User: The target is a GT2 family glycosyltransferase from Ligilactobacillus: MVKVSIGVPVYNVEVYLRECLDSIMNQTFKDFEVIMVDNGSTDNSFNICQEYVARDKRFKLIHQENKGLAGARNTCLKYMHSEYTTWIDSDDVVNNNYLERLLTVQAETGADIVKY

The starting minibinder is: RPARRYEPGADTDNFLVLPPAGVDMTIRETNARLLVEIDRLRGELTVAEIQREFAAKNGWYFAEVPQ

Folding the sequences together gives this model.
């Protein structure tokens, strides 16, 4: 069982998605899974998600018709299997130590929720 | 709707851990409830305020990554 599940809702973000997914793939902390939910994209977003599934076994993809942001997040939760959860917006880029910093603060504080 | 130029970590960069013994909510149920509260209250409260209040209501600890 991986340590962290990352939820990434995806909808019509072809311009930003590669940078986002690269920043996740290049994390210094490695023991994670990524649940990407393509929420019925009409641009190249779905094909981009498929590329990352082919490149890295930690990336998983679910395709569905658009059920709003909440619907995509609920689908992410259905497939998550980890004790720790975090969410990354598909049009954001995270620092490569994002997971490491969250885990470090959690370990130091014993917090149940850590805000980055 | 998140802005492209923002550093991630402002709105949804949470780390959720099950609290100590005596809590009977799963981590999936906790995420589902917290995300609903965030969707309902953002704009009135910051995500950090929502998370802090949610943790307090459930007897949990809340921390922020030092910036």
């Amino acid at each position: 069982m991986v340590k962290v599940s990352i939820g990434v809702p995806v909808y019509n973000v072809e311009v930003y998605l590669r940078e986002c997914l690269d920043s996740i793939m290049n994390q210094t902390f490695k023991d994670f899974e990524v649940i990407m939910v393509d929420n019925g994209s009409t641009d190249n977003s779905f094909n981009i998600c498929q590329e990352y599934v082919a490149r890295d076994k930690r990336f998983k993809l679910i395709h569905q018709e658009n059920k709003g942001l909440a619907g995509a997040r609920n689908t992410c939760l259905k497939y998550m299997h980890s004790e720790y959860t975090t969410w990354i917006d598909s049009d954001d880029v995270v620092n490569n130590n994002y997971l490491e910093r969250l885990l470090t603060v959690q370990a130091e504080t014993g917090a149940d929720i850590v805000k980055y | 709707r998140p802005a492209r130029r923002y550093e991630p970590g402002a709105d949804t960069d949470n780390f959720l851990v099950l609290p100590p013994a005596g809590v009977d909510m799963t981590i999936r149920e906790t995420n589902a409830r917290l995300l609903v509260e965030i969707d309902r209250l953002r704009g009135e409260l910051t995500v950090a305020e929502i998370q802090r209040e949610f943790a307090a209501k459930n007897g949990w600890y809340f921390a922020e990554v030092p910036q």

Expert: Nothing here is measured: the structures are predicted, and each effect is judged by how the modelled interface scores.

User: The first candidate carries p.Leu18Ala and p.Ile27Val. Binder Leu18 only grazes target Asp112, and Ile27 grazes target Ser82, Glu83 and Thr85. What happens?

Expert: Predicted affinity rises, making this the parent. Ala18, in a loop, rests against target Tyr84, Gln106 and Asp112 and hydrogen-bonds to the Asp112 backbone. Binder Val17 starts with those contacts, so the strand seems to slide by one residue. Val27 meets target Glu83 and Thr85. Neither mutation can be credited alone.

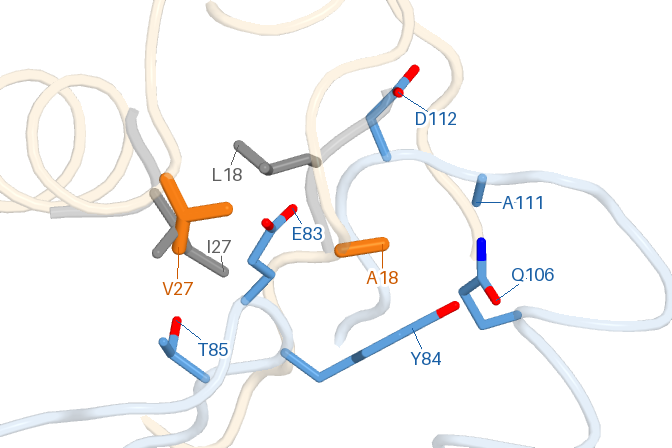
Mutations p.Leu18Ala and p.Ile27Val, with old side chains gray, new ones orange, and target residues including Glu83, Tyr84 and Asp112 blue. Here and below, any dashes link polar atoms that lie close in one sampled model; the discussion ignores those that don't recur across predictions.

User: What about p.Tyr61Ala? In the binder's second strand, Tyr61 contacts target Ala111 and pairs with the backbone of Asp112 and Ile113.

Expert: It scores above the parent and replaces it. Ala61 keeps all those contacts, suggesting the ring is unnecessary. Elsewhere, binder Arg5 gains a salt bridge to target Glu19, though nothing local explains the improvement.

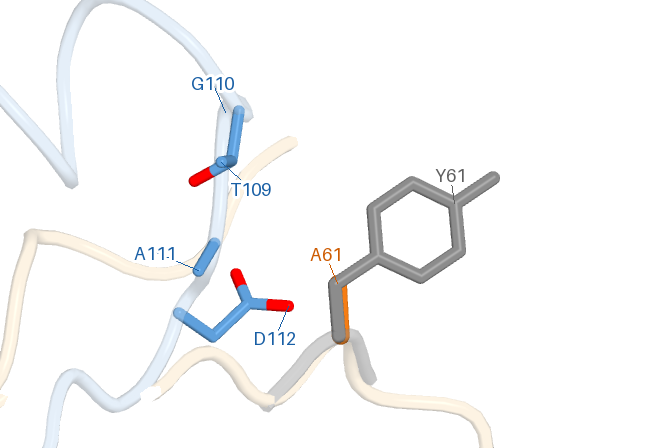
Mutation p.Tyr61Ala beside target Ala111 and Asp112.

User: And p.Asp39Tyr with p.Glu64Gln? Asp39, in the binder's first helix, forms a salt bridge with target Arg73, while Glu64 skims target Val105 and Lys115.

Expert: This candidate is expected to be a weaker binder. Gln64 leans on Lys115, but Tyr39 finds no stable partner. The lost salt bridge is a plausible cause, although the mutations are not separated.

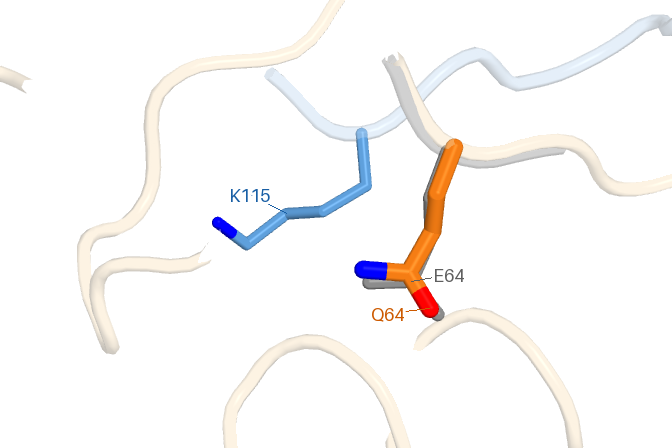
Mutation p.Glu64Gln beside target Lys115.

User: Binder Val65 nestles among target Arg101, Leu102, Val105 and Tyr116 and bonds to the Lys115 backbone. How does p.Val65Tyr fare?

Expert: Predicted affinity falls sharply. Tyr65 adds a hydrogen bond to Arg101 but leaves Leu102, and binder Pro66 loses its backbone bond to Arg101. The ring is probably too large for this site.

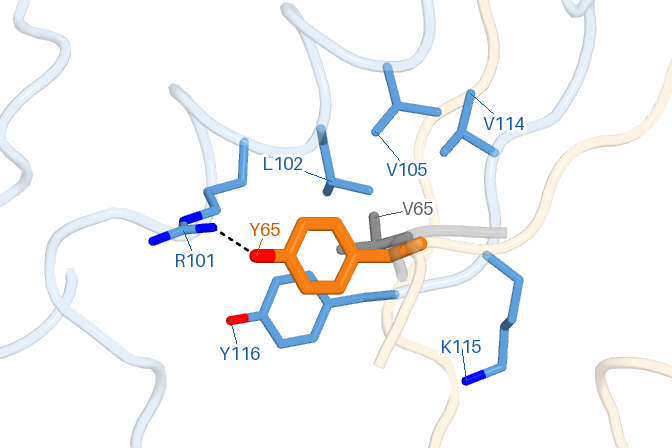
Mutation p.Val65Tyr among target Arg101, Leu102, Val105 and Tyr116.

User: What does p.Phe62Asn do? This strand phenylalanine lies against target Ile113 and Lys115.

Expert: The candidate is inferior by the score. Asn62 only brushes target Ala111 and Ile113. A short polar side chain likely cannot cover the isoleucine and the lysine's hydrocarbon stem as the ring does.

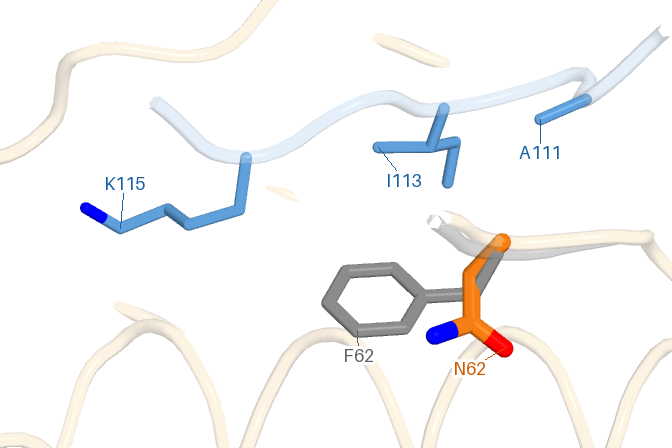
Mutation p.Phe62Asn with target Ala111, Ile113 and Lys115.

User: Binder Val27, in the first helix, sits on target Glu83 and Thr85. What about p.Val27Ala?

Expert: It scores far below the parent. Ala27 stays on Glu83, adding a backbone hydrogen bond, but no longer reaches Thr85. Valine's branched side chain may be needed to seat the helix there.

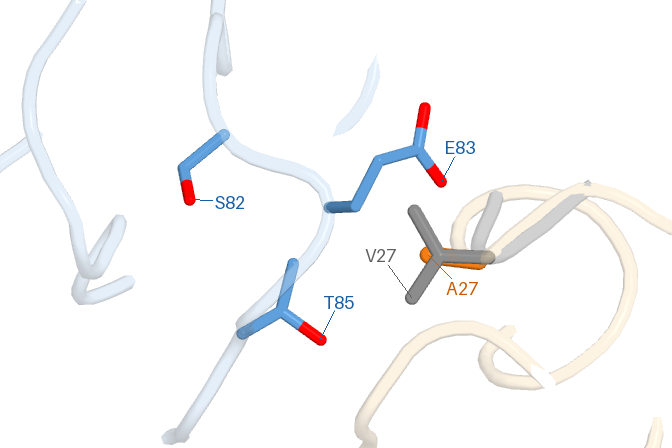
Mutation p.Val27Ala near target Ser82, Glu83 and Thr85.

User: One turn along, binder Asn31 touches target Leu77 and hydrogen-bonds to Thr85 and Trp87. How does p.Asn31Asp compare?

Expert: It is expected to be a much weaker binder. Asp31 retains the same contacts, so they do not explain the drop. Possibly it is costly to bury a charge here and give up the amide's hydrogen-bond donor.

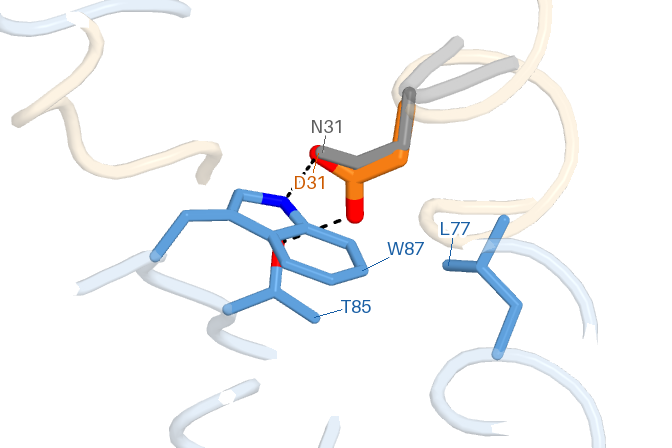
Mutation p.Asn31Asp with target Leu77, Thr85 and Trp87.

User: In the binder's N-terminal loop, Tyr6 lightly touches target Asp92, Val93 and Tyr116. What follows from p.Tyr6Trp?

Expert: Predicted affinity is about the same, and the parent stays. Trp6 rests on Asp92, while binder Arg5 loses its bridge to target Glu19. A larger ring apparently offers no net benefit.

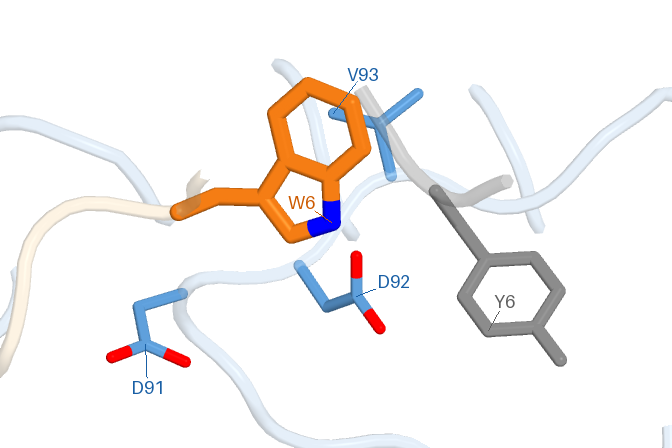
Mutation p.Tyr6Trp near target Asp91, Asp92 and Val93.

User: And p.Arg5Lys, where the parent's arginine pairs with target Glu19?

Expert: It scores level with the parent and is not kept. Lys5 makes only glancing contact with target Glu19 and Asp92, suggesting that the salt bridge contributes little.

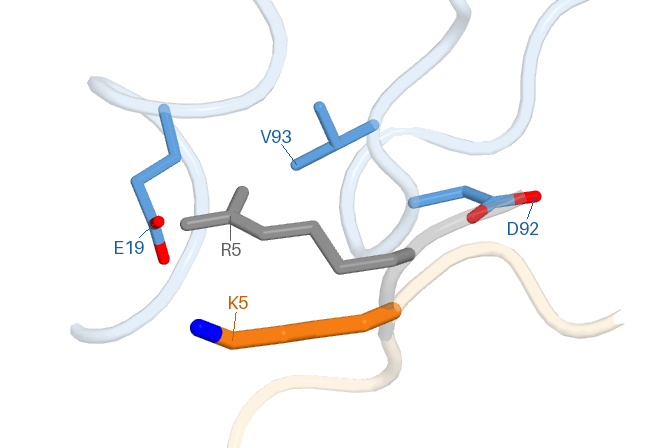
Mutation p.Arg5Lys near target Glu19 and Asp92.

User: What about p.Tyr6Val, replacing that tyrosine in loose contact with target Asp92, Val93 and Tyr116?

Expert: Predicted affinity rises greatly, and this becomes the parent. Val6 fits against Asp92 and Tyr116 and forms a backbone hydrogen bond with Val93. Binder Arg1 and Ala3 gain bonds to target Tyr16 and Glu19, respectively. Compact valine favors an extended backbone, which may let the loop lie closer than either aromatic residue allows.

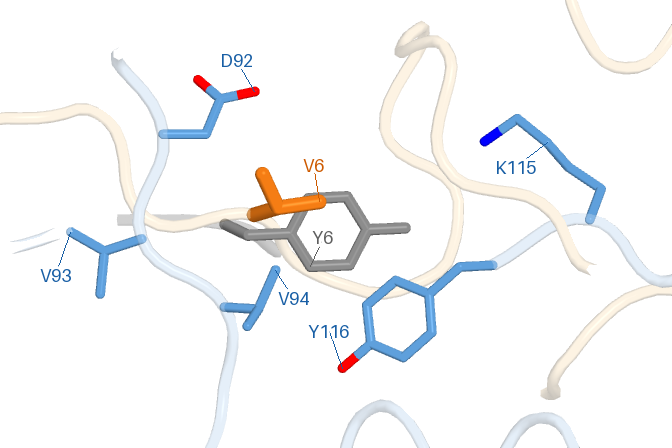
Mutation p.Tyr6Val with target Asp92, Val93 and Tyr116.

User: Consider p.Arg4Lys with p.Ala32Leu. Binder Arg4 bonds to the backbone of target Asp91 and Val93 and forms a salt bridge with Asp92. Binder Ala32 just reaches target Leu77.

Expert: The score hardly moves, so the parent stands. Lys4 keeps only the Val93 bond, while Leu32 settles onto Leu77. The loss and gain may cancel, or both may be minor.

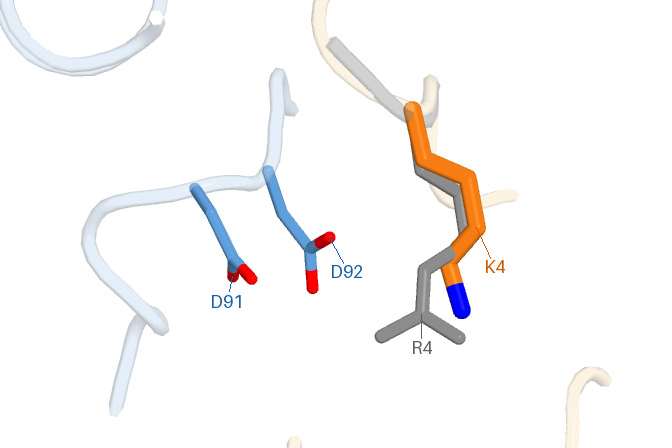
Mutation p.Arg4Lys beside target Asp91 and Asp92.

User: Leu34, in the binder's first helix, contacts target Ile113. How does p.Leu34Tyr do?

Expert: By the score, it is far inferior. Tyr34 has no lasting target contact, binder Trp60 leaves Ile113, and binder Arg4 loses its bridge to target Asp92. The bulky ring probably disrupts the hydrophobic cluster around Ile113.

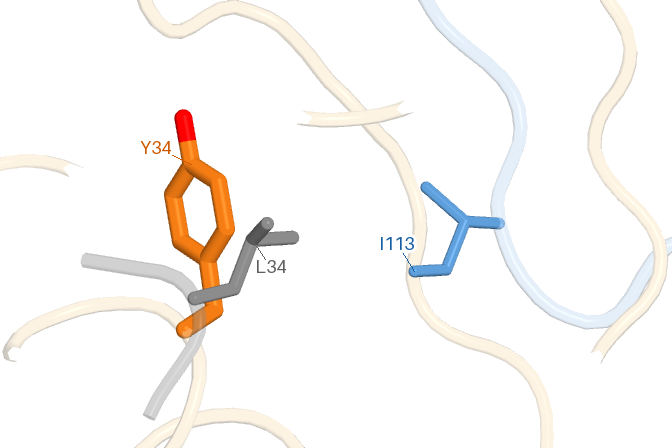
Mutation p.Leu34Tyr beside target Ile113.

User: And p.Trp60Leu? This loop tryptophan lies across target Asp112 and Ile113.

Expert: The candidate is expected to be a stronger binder and becomes the parent. Leu60 touches only Asp112. Elsewhere, binder Leu16 gains contact with target Val114 and binder Arg1 pairs with target Asp91, while binder Ala3 loses its hold on target Glu19. Less bulk may let the binder settle differently, but the local contacts give no clear reason.

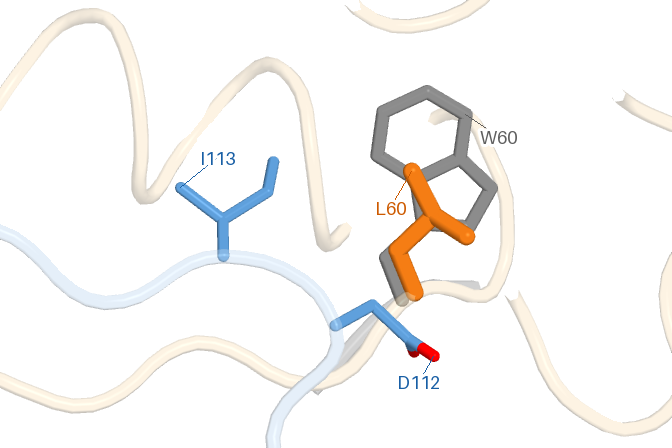
Mutation p.Trp60Leu with target Asp112 and Ile113.

User: Binder Asp13, in a loop, forms a salt bridge with target Arg73 but sits near the target's like-charged Asp89. What does p.Asp13Pro do?

Expert: Predicted affinity holds steady, and the parent is retained. Pro13 only skims target Arg73, Trp87 and Asp89. Binder Asp39 takes over the Arg73 bridge, which, along with relief of the repulsion, may offset the loss.

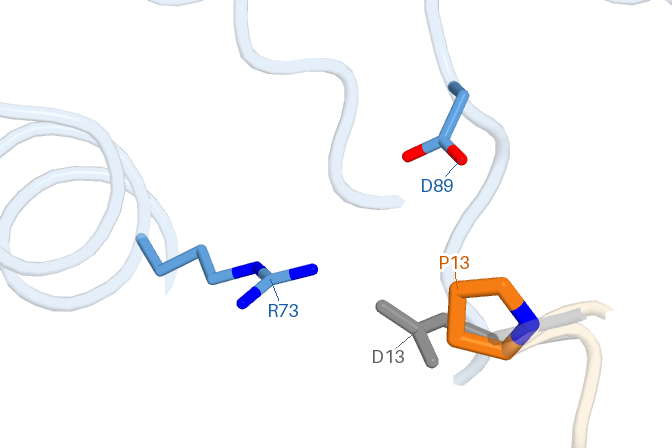
Mutation p.Asp13Pro near target Arg73 and Asp89.

User: What about p.Arg1Pro with p.Ala3Val? Binder Arg1 touches and hydrogen-bonds to target Tyr16 and pairs with Asp91. Binder Ala3 grazes target Tyr16, Glu19, Asp91 and Val93.

Expert: This candidate roughly ties with the parent and is set aside. Pro1 still rests on Tyr16 but loses both polar links, while Val3 sits against Tyr16, Glu19 and Val93. Added packing may balance the lost bonds.

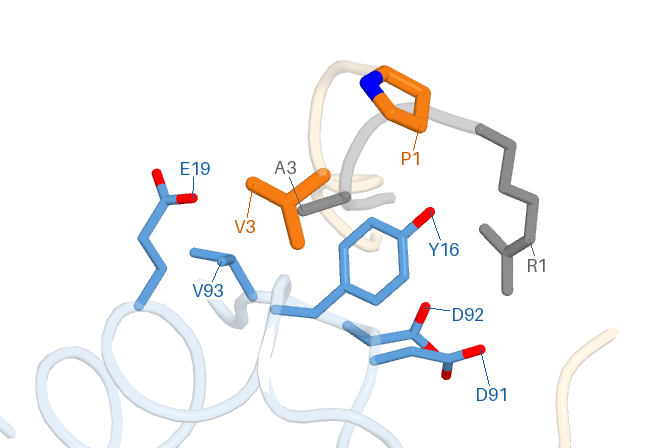
Mutations p.Arg1Pro and p.Ala3Val with target Tyr16, Glu19, Asp91 and Val93.

User: Binder Ala61 contacts target Ala111 and pairs with the backbone of Asp112 and Ile113. How does p.Ala61Glu compare?

Expert: It scores about the same, so alanine stays. Glu61 preserves those contacts, consistent with a position that works mainly through its backbone.

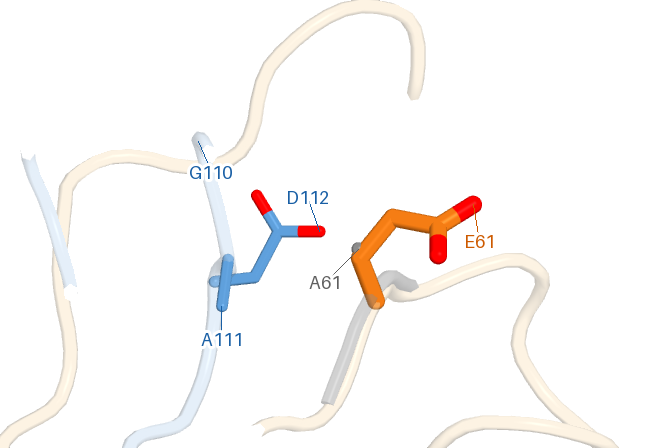
Mutation p.Ala61Glu beside target Gly110, Ala111 and Asp112.

User: Which design is best overall?

Expert: The one carrying p.Tyr6Val, p.Leu18Ala, p.Ile27Val, p.Trp60Leu and p.Tyr61Ala. It scores far above the start, with a confidently predicted interface.

Its sequence is: RPARRVEPGADTDNFLVAPPAGVDMTVRETNARLLVEIDRLRGELTVAEIQREFAAKNGLAFAEVPQ

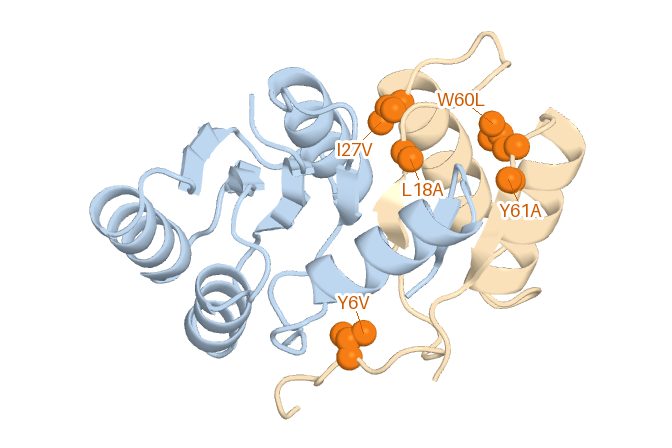
The final complex, with the target pale blue, the binder pale orange, and side chains that differ from the start as orange spheres.

User: What does this target want from a binder?

Expert: The predictions favor backbone pairing supported by closely fitting hydrophobic side chains. Binder residues 14 to 18 and 61 to 65 hydrogen-bond along target Asp112 to Tyr116, while binder residues 4 and 6 pair with target Val93.

On the binder, they favor compact valines at 6 and 65 against target Tyr116, and Leu34 and Phe62 over target Ile113. In the first helix, they prefer Val27 reaching target Thr85 and neutral Asn31 bonding to target Thr85 and Trp87. Leucine suits binder position 60, and alanine or glutamate suits 61. Support for binder Ala18 and Asp39 comes only from paired mutations, and the substitutions tried at 1, 3, 4, 5, 13 and 32 make little net difference.

The predictions argue against large rings at binder positions 6, 34, 60, 61 and 65, shrinking Val27 to alanine, a negative charge at 31, and a small polar residue in place of Phe62.